Scientist: The target is a phage XkdN-like protein from Porcincola intestinalis, possibly a single domain of it, and the design is a 67-residue minibinder.

Target sequence: METNLNAFMKPELKEEQTITLPGIDAFKDDKGKPIPFILRKLSREKIAEIRENCTTRTIVKDHRTNRPMVSGNRIVYDEQYDSDKAGREIMVECFVQPDLTSEKLRNFYGVQLNSELPDILFRGKDFDYANKCVLIACGLADEETEDEVIKQVKN

Starting binder: QKLSSQRELAAAALAFWKIIREKNKDDDSPAVRNAFFSFLPAVLSGDGSPEEVREAFQRELRRVLRQ

Computed backbone of the complex, before any changes:
Amino acid sequence: METNLNAFMKPELKEEQTITLPGIDAFKDDKGKPIPFILRKLSREKIAEIRENCTTRTIVKDHRTNRPMVSGNRIVYDEQYDSDKAGREIMVECFVQPDLTSEKLRNFYGVQLNSELPDILFRGKDFDYANKCVLIACGLADEETEDEVIKQVKN
Amino acid sequence: QKLSSQRELAAAALAFWKIIREKNKDDDSPAVRNAFFSFLPAVLSGDGSPEEVREAFQRELRRVLRQ
Repeated sequence: METNLNAFMKPELKEEQTITLPGIDAFKDDKGKPIPFILRKLSREKIAEIRENCTTRTIVKDHRTNRPMVSGNRIVYDEQYDSDKAGREIMVECFVQPDLTSEKLRNFYGVQLNSELPDILFRGKDFDYANKCVLIACGLADEETEDEVIKQVKN
Repeated sequence: QKLSSQRELAAAALAFWKIIREKNKDDDSPAVRNAFFSFLPAVLSGDGSPEEVREAFQRELRRVLRQ
């Protein structure tokens, strides 16, 4: 049977894939139901970009001469990586709903950075759940991860 | 196989976070919040070994419990 190329043309595959997960009680719609979380999976390239943006490099200088130190024809850098900030940026980028890049949300809560919003919006058990949601969206966990561990042992 | 290793890292992170929460009821602590966020990049990138990540979890647990 001849393969029909039209069968491979699916408009939904051109669009970003997201996952919908239960929301939290802190944010409900007009009918009193938690507004669902919607998250996206981040590519490895996006994760690397976020980590790079959270890395600061400072030229190391010789204390006596105040000149850049060199090793193997390359300038020596002191590299500082802020993994806490990177984690926050990852959560910001994963969340489609709530939109953690929203200027309106930042203005309402009086913060300057998107990365400040997760700490404000997600508290206590909701904070723990939001972190799990990131793992689920990236395909690394599911809603029954403890059962997943037991399942791996049985197999 | 890389996905399976990342799933092991994610499972370890979830177990670690559960322990941290059980021993630190004050969810406003910056140390507790940072312990959650600091491991997301490593788990999602898949660059660390499970053993190295587990040791990092243990060090963070000791640090948080001192505060």

Where do they meet?

Colleague: Two binder helices lie across a mostly helical site, where the target's hydrophobic I90, F127, L135 and L140 sit among its charged R51, D84, R123 and D128. All the structures and binding outcomes here come from computation, and none has been measured.

Scientist: Take each replacement as the binder's and each contact partner as the target's. What about F36M with L40F?

Colleague: In helix 2, F36 rests against F127, D128 and N131, and L40 against G87, V134 and L135. The mutant comes out behind in the prediction. M36 keeps only F127, while F40 adds N131. Lost packing or crowding by the new ring could be responsible.

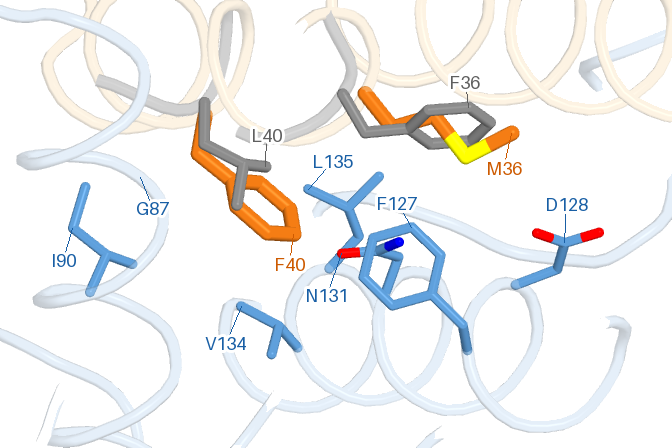
L40F and F36M near target F127, N131 and L135, with old side chains gray, new ones orange and target residues blue. Dashes in these pictures mark polar contacts in a single prediction; the text goes by what most predictions agree on, which may be fewer bonds.

Scientist: And Q6Y, F36K and S45Y?

Colleague: Q6 in helix 1 touches L140, F36 sits by F127, and S45 in helix 2 hydrogen-bonds to R51. Predicted affinity is about the same, so the start remains the baseline. Y6 only grazes L140, K36 keeps F127 and forms a salt bridge with D128, and Y45 spreads over R44, I47, A48 and R51. Gains and losses may cancel.

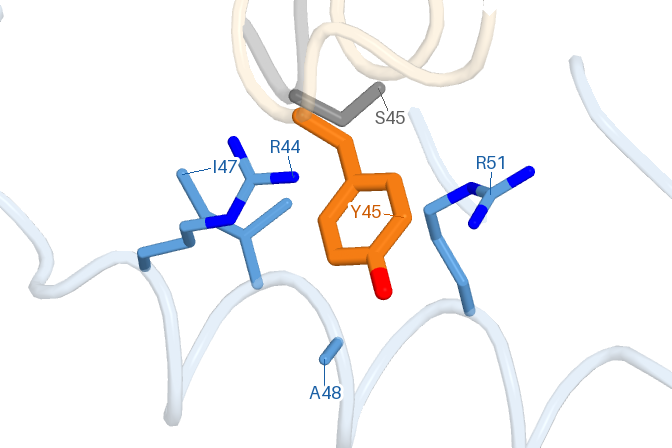
S45Y beside target R44, I47, A48 and R51.

Scientist: What happens with R21K and F37Y?

Colleague: R21 in helix 1 has a salt bridge to D128, and F37 in helix 2 nestles among D84, G87, R88, M91 and F127. The pair is expected to reduce affinity. K21 loses the bridge, and Y37 adds a hydrogen bond to D119. That bond may not repay the cost of taking a hydroxyl out of water, though neither replacement is isolated.

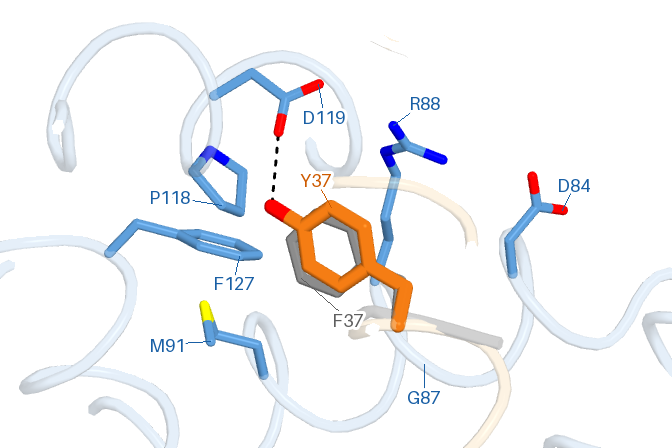
F37Y among target D84, R88, M91, D119 and F127.

Scientist: How about L14I with V43I?

Colleague: L14 in helix 1 contacts K132, L135 and T145, while V43 in helix 2 just brushes L135 and L140. The prediction hardly moves, and neither is kept. Both isoleucines preserve those contacts, as one might expect of similar hydrophobic side chains.

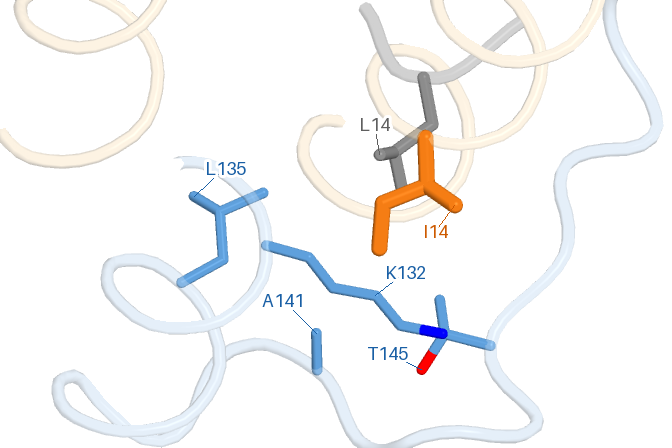
L14I with target K132, L135 and T145.

Scientist: Q6N, R21K and P41W?

Colleague: Q6 meets L140, R21 pairs with D128, and P41 in helix 2 fits against R51, A86, G87 and I90. The modelled interaction gets much weaker. N6 scarcely reaches L140, and K21 retains the bridge. W41 finds new partners, including Y81, but binder W17 loses N131 and L135, and binder L40 loses G87. The bulky tryptophan may push the binder out of its seat.

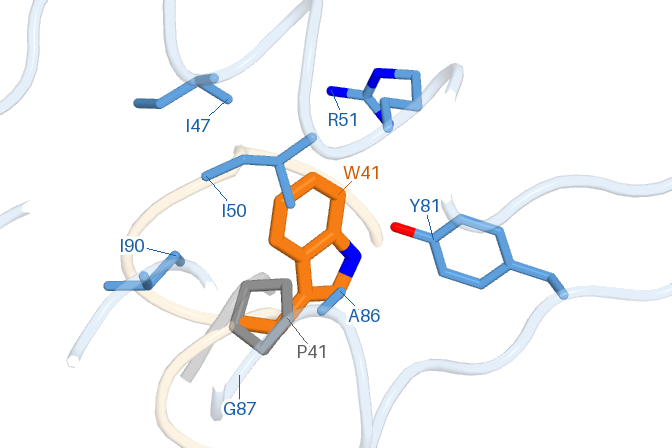
P41W amid target I47, R51, Y81, A86 and I90.

Scientist: What of Q6I, R21Y and L40K?

Colleague: Q6 and R21 touch L140 and D128 respectively, and L40 lies on G87, V134 and L135. This is a large predicted loss. The mutant cannot be placed reliably, so its contacts are unknown. A charge forced against hydrophobic surface is one plausible cause.

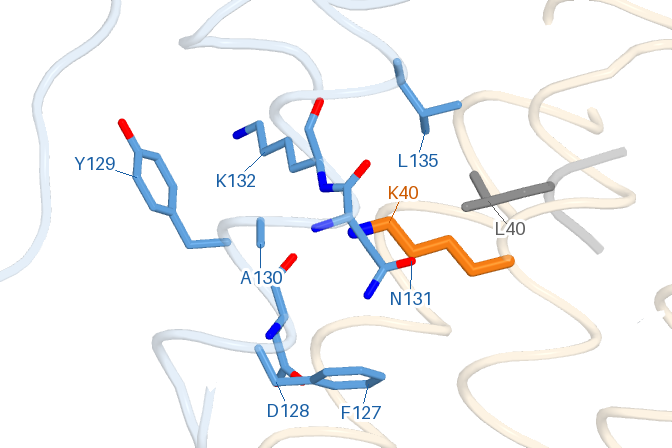
L40K, with the mutant laid onto the baseline's pose, near target F127, N131 and L135.

Scientist: And S38Q with V43I?

Colleague: Both are marginal contacts in helix 2, S38 near S83 and D84, V43 near L135 and L140. The mutant comes out ahead in the prediction and becomes the baseline. Q38 and I43 remain marginal, while binder R33 gains hydrogen bonds to the backbone of D119 and F122. The replaced residues' own contacts don't explain the gain.

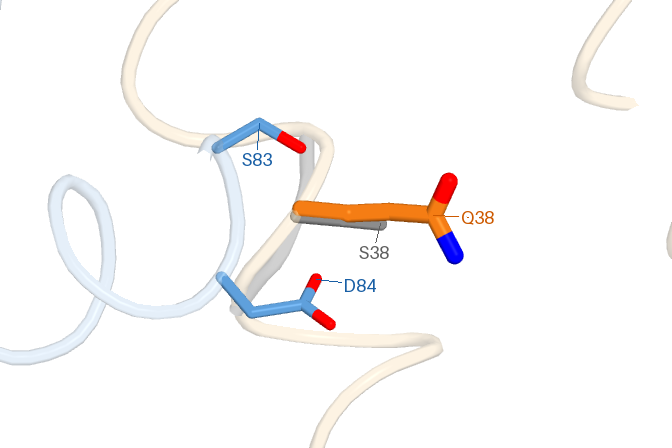
S38Q next to target S83 and D84.

Scientist: What about A13F, W17M and Q38S?

Colleague: In helix 1, A13 has no consistent partner and W17 covers N131 and L135. Q38 skims S83 and D84. Together the replacements are expected to enhance affinity, and they join I43 in the baseline. F13 takes over N131 and L135, M17 lies along F127, D128 and N131, and the restored S38 settles against S83 and D84. Positions 13 and 17 are a helical turn apart, so a ring at one and a flexible chain at the other may fit this surface better. Binder A15 and K18 also reach V149 and I150, respectively.

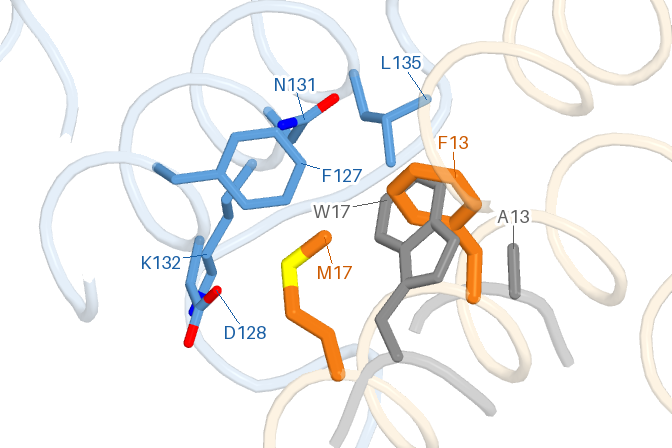
W17M and A13F facing target F127, D128, N131 and L135.

Scientist: How does K2R with A11K fare?

Colleague: In helix 1, K2 sits near the similarly charged R44, and A11 touches T145. The mutant is level in the prediction, and the baseline stays. R2 now contacts R44 but is still positive, and K11 adds V149. The extra contact apparently counts for little.

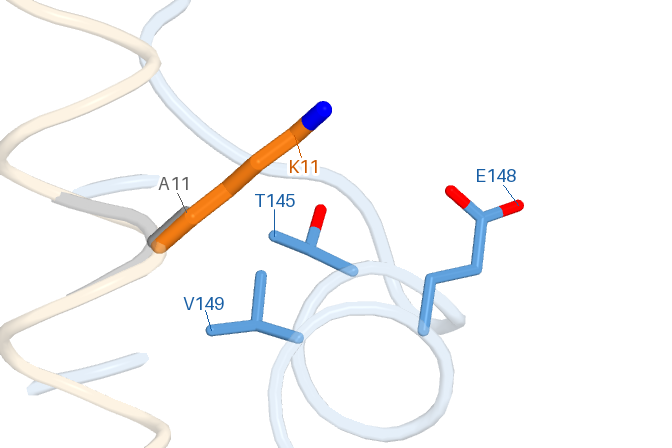
A11K alongside target T145, E148 and V149.

Scientist: D28Q, R33V and I43F?

Colleague: D28, in the loop, has a salt bridge to R123 and a hydrogen bond to the G124 backbone. R33 in helix 2 pairs with D119 and leans on F127, while I43 brushes L135 and L140. This mutant falls far behind in the prediction. Q28 and V33 still touch R123 and F127 respectively, but those polar bonds are gone, and F43 stays marginal. Losing the charge pairs probably contributes.

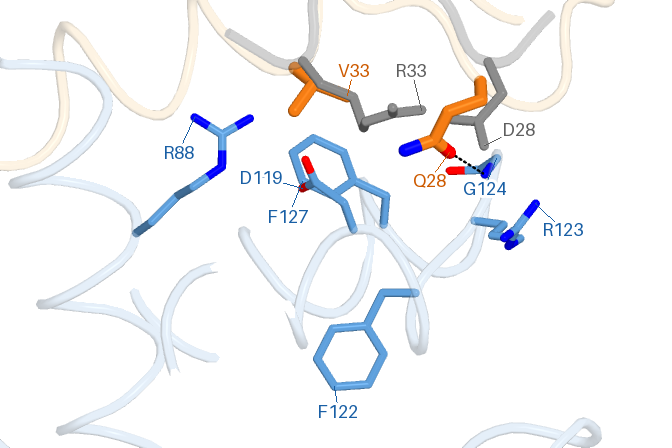
R33V and D28Q near target D119, R123, G124 and F127.

Scientist: What do A11E and F37V do?

Colleague: A11 rests on T145, and F37 occupies the hollow lined by G87, M91 and F127. The modelled interaction gets weaker. E11 has no stable contact, and V37 no longer reaches M91. Valine may underfill the hollow, and it is also less suited to a helix.

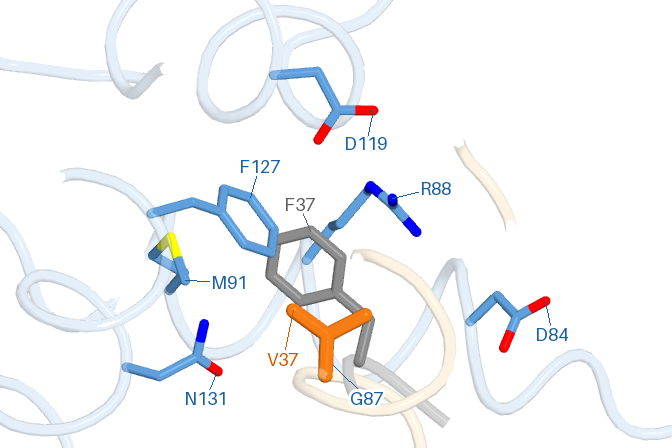
F37V among target D84, G87, R88, M91 and F127.

Scientist: And L3F, F36N and S38L?

Colleague: L3 in helix 1 grazes L140, F36 lies on F127, and S38 meets S83 and D84. The set is expected to reduce affinity sharply. F3 has no lasting partner, and L38 only skims S83. N36 hydrogen-bonds to D128 and N131, but binder F13 loses N131 and binder M17 loses F127 and D128. The new bonds may come at the expense of neighbouring packing.

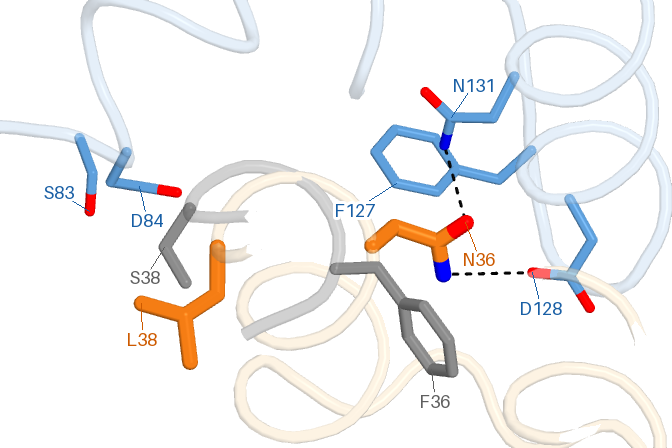
F36N and S38L with target S83, D84, F127, D128 and N131.

Scientist: What about L3E, R21A and D47E?

Colleague: L3 is at the edge of L140. R21 contacts G124 and K125 and pairs with D128, while D47, in a loop, pairs with R51. Predicted affinity is essentially unchanged, so the baseline holds. E3 stays peripheral, E47 keeps its salt bridge, and A21 gives up nearly all contact. R21 therefore seems dispensable, unless the other replacements compensate.

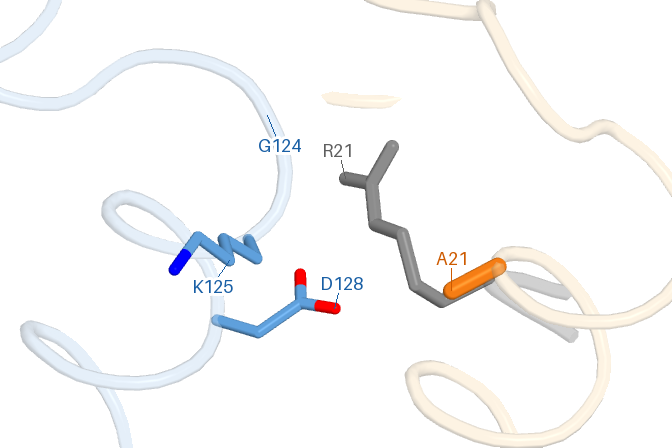
R21A beside target G124, K125 and D128.

Scientist: A10L, N34Y and F36M?

Colleague: A10 in helix 1 sits against L135 and L140. N34 in helix 2 touches D84 and hydrogen-bonds to R88, and F36 meets F127. The result is a large predicted loss. Y34 loses the hydrogen bond, M36 adds D128, and L10, despite its size, hardly reaches its partners. Binder R7 also loses G139 and L140, and binder L14 loses L135, suggesting that the new leucine props helix 1 away.

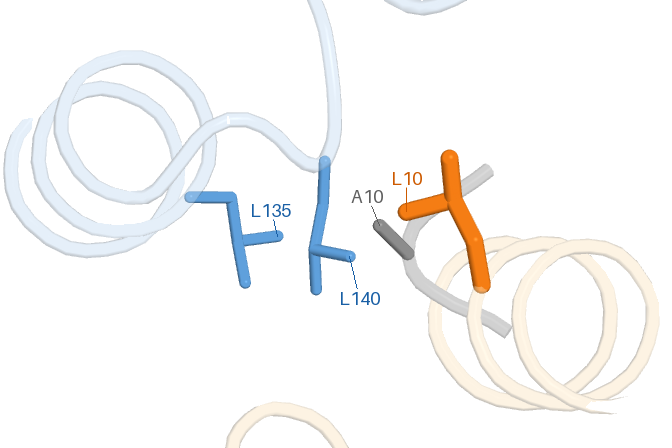
A10L opposite target L135 and L140.

Scientist: How about R7E, A11P and F13M?

Colleague: Along helix 1, R7 hydrogen-bonds to the G139 backbone and rests on L140, A11 touches T145, and F13 covers N131 and L135. The prediction puts this mutant behind. E7 loses the hydrogen bond, P11 shifts to V149, and M13 lets go of L135. Any of these could matter, and proline may also distort the helix.

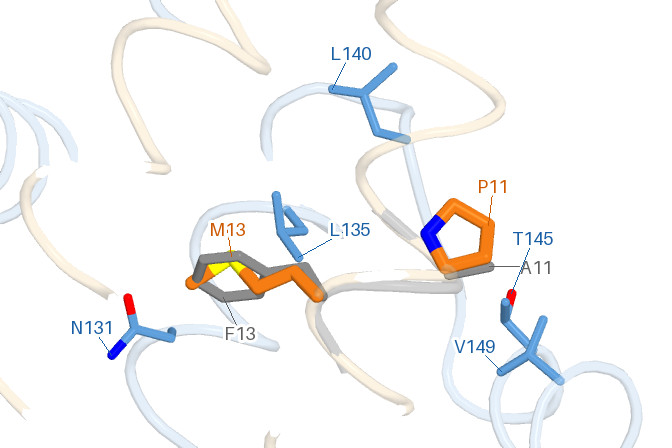
A11P and F13M near target N131, L135, T145 and V149.

Scientist: And L14M with A15R?

Colleague: L14 contacts K132, L135 and T145, and its neighbour A15 touches V149. There is no clear predicted gain or loss, and neither is adopted. M14 trades T145 for A141, while R15 finds no regular partner. Position 14 seems to accept various hydrophobic chains of similar size.

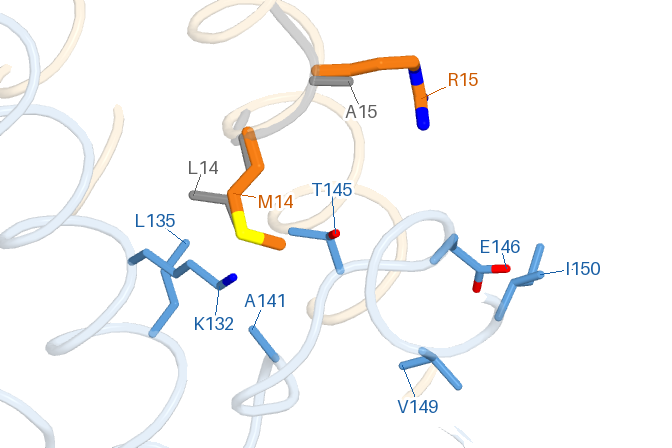
L14M and A15R with target K132, L135, A141, T145 and V149.

Scientist: What happens with A11K, I19T and S38G?

Colleague: A11 touches T145, I19 in helix 1 has no stable contact, and S38 meets S83 and D84. The modelled interaction is about as strong as before, and the baseline stays. K11 and T19 have no consistent partners, and G38 only brushes S83 and D84, so the contacts given up appear minor.

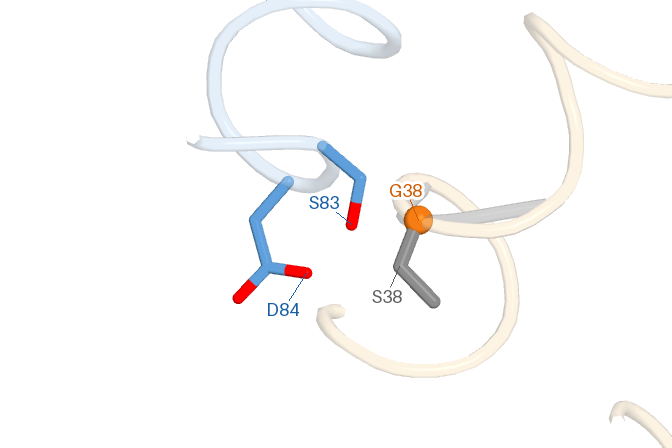
S38G next to target S83 and D84.

Scientist: Which design is best overall?

Colleague: The one carrying A13F, W17M and V43I. It comes out far ahead of the start in the prediction, with a confidently modelled interface.

Final binder: QKLSSQRELAAAFLAFMKIIREKNKDDDSPAVRNAFFSFLPAILSGDGSPEEVREAFQRELRRVLRQ

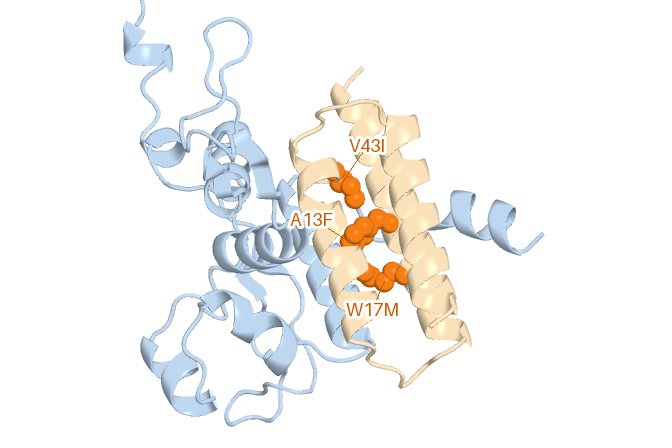
The whole final complex, with the target pale blue, the binder pale orange and side chains that differ from the start as orange spheres.

Scientist: So what does this target want from a binder?

Colleague: The predictions favor close hydrophobic packing from both helices, though replacements come in groups, so each position's role is inferred. On helix 1, that means a small A10, an aromatic F13 and a medium hydrophobic residue at 14 around target L135, with a flexible M17 by target F127. On helix 2, it means F37 reaching target M91, an aliphatic L40 on target L135, and a compact P41 against target I90. Around this core, the favored design pairs binder D28, R33 and D47 with target R123, D119 and R51, respectively.

Binder positions 15 and 21 look tolerant, and 36 accommodates phenylalanine or, in one combination, lysine. The predictions argue against bulk at 10 or 41, charge at 40, shrinking 37, proline within helix 1, and removing the charges at 28 and 33 together. They also give little reward to new contacts that displace existing packing.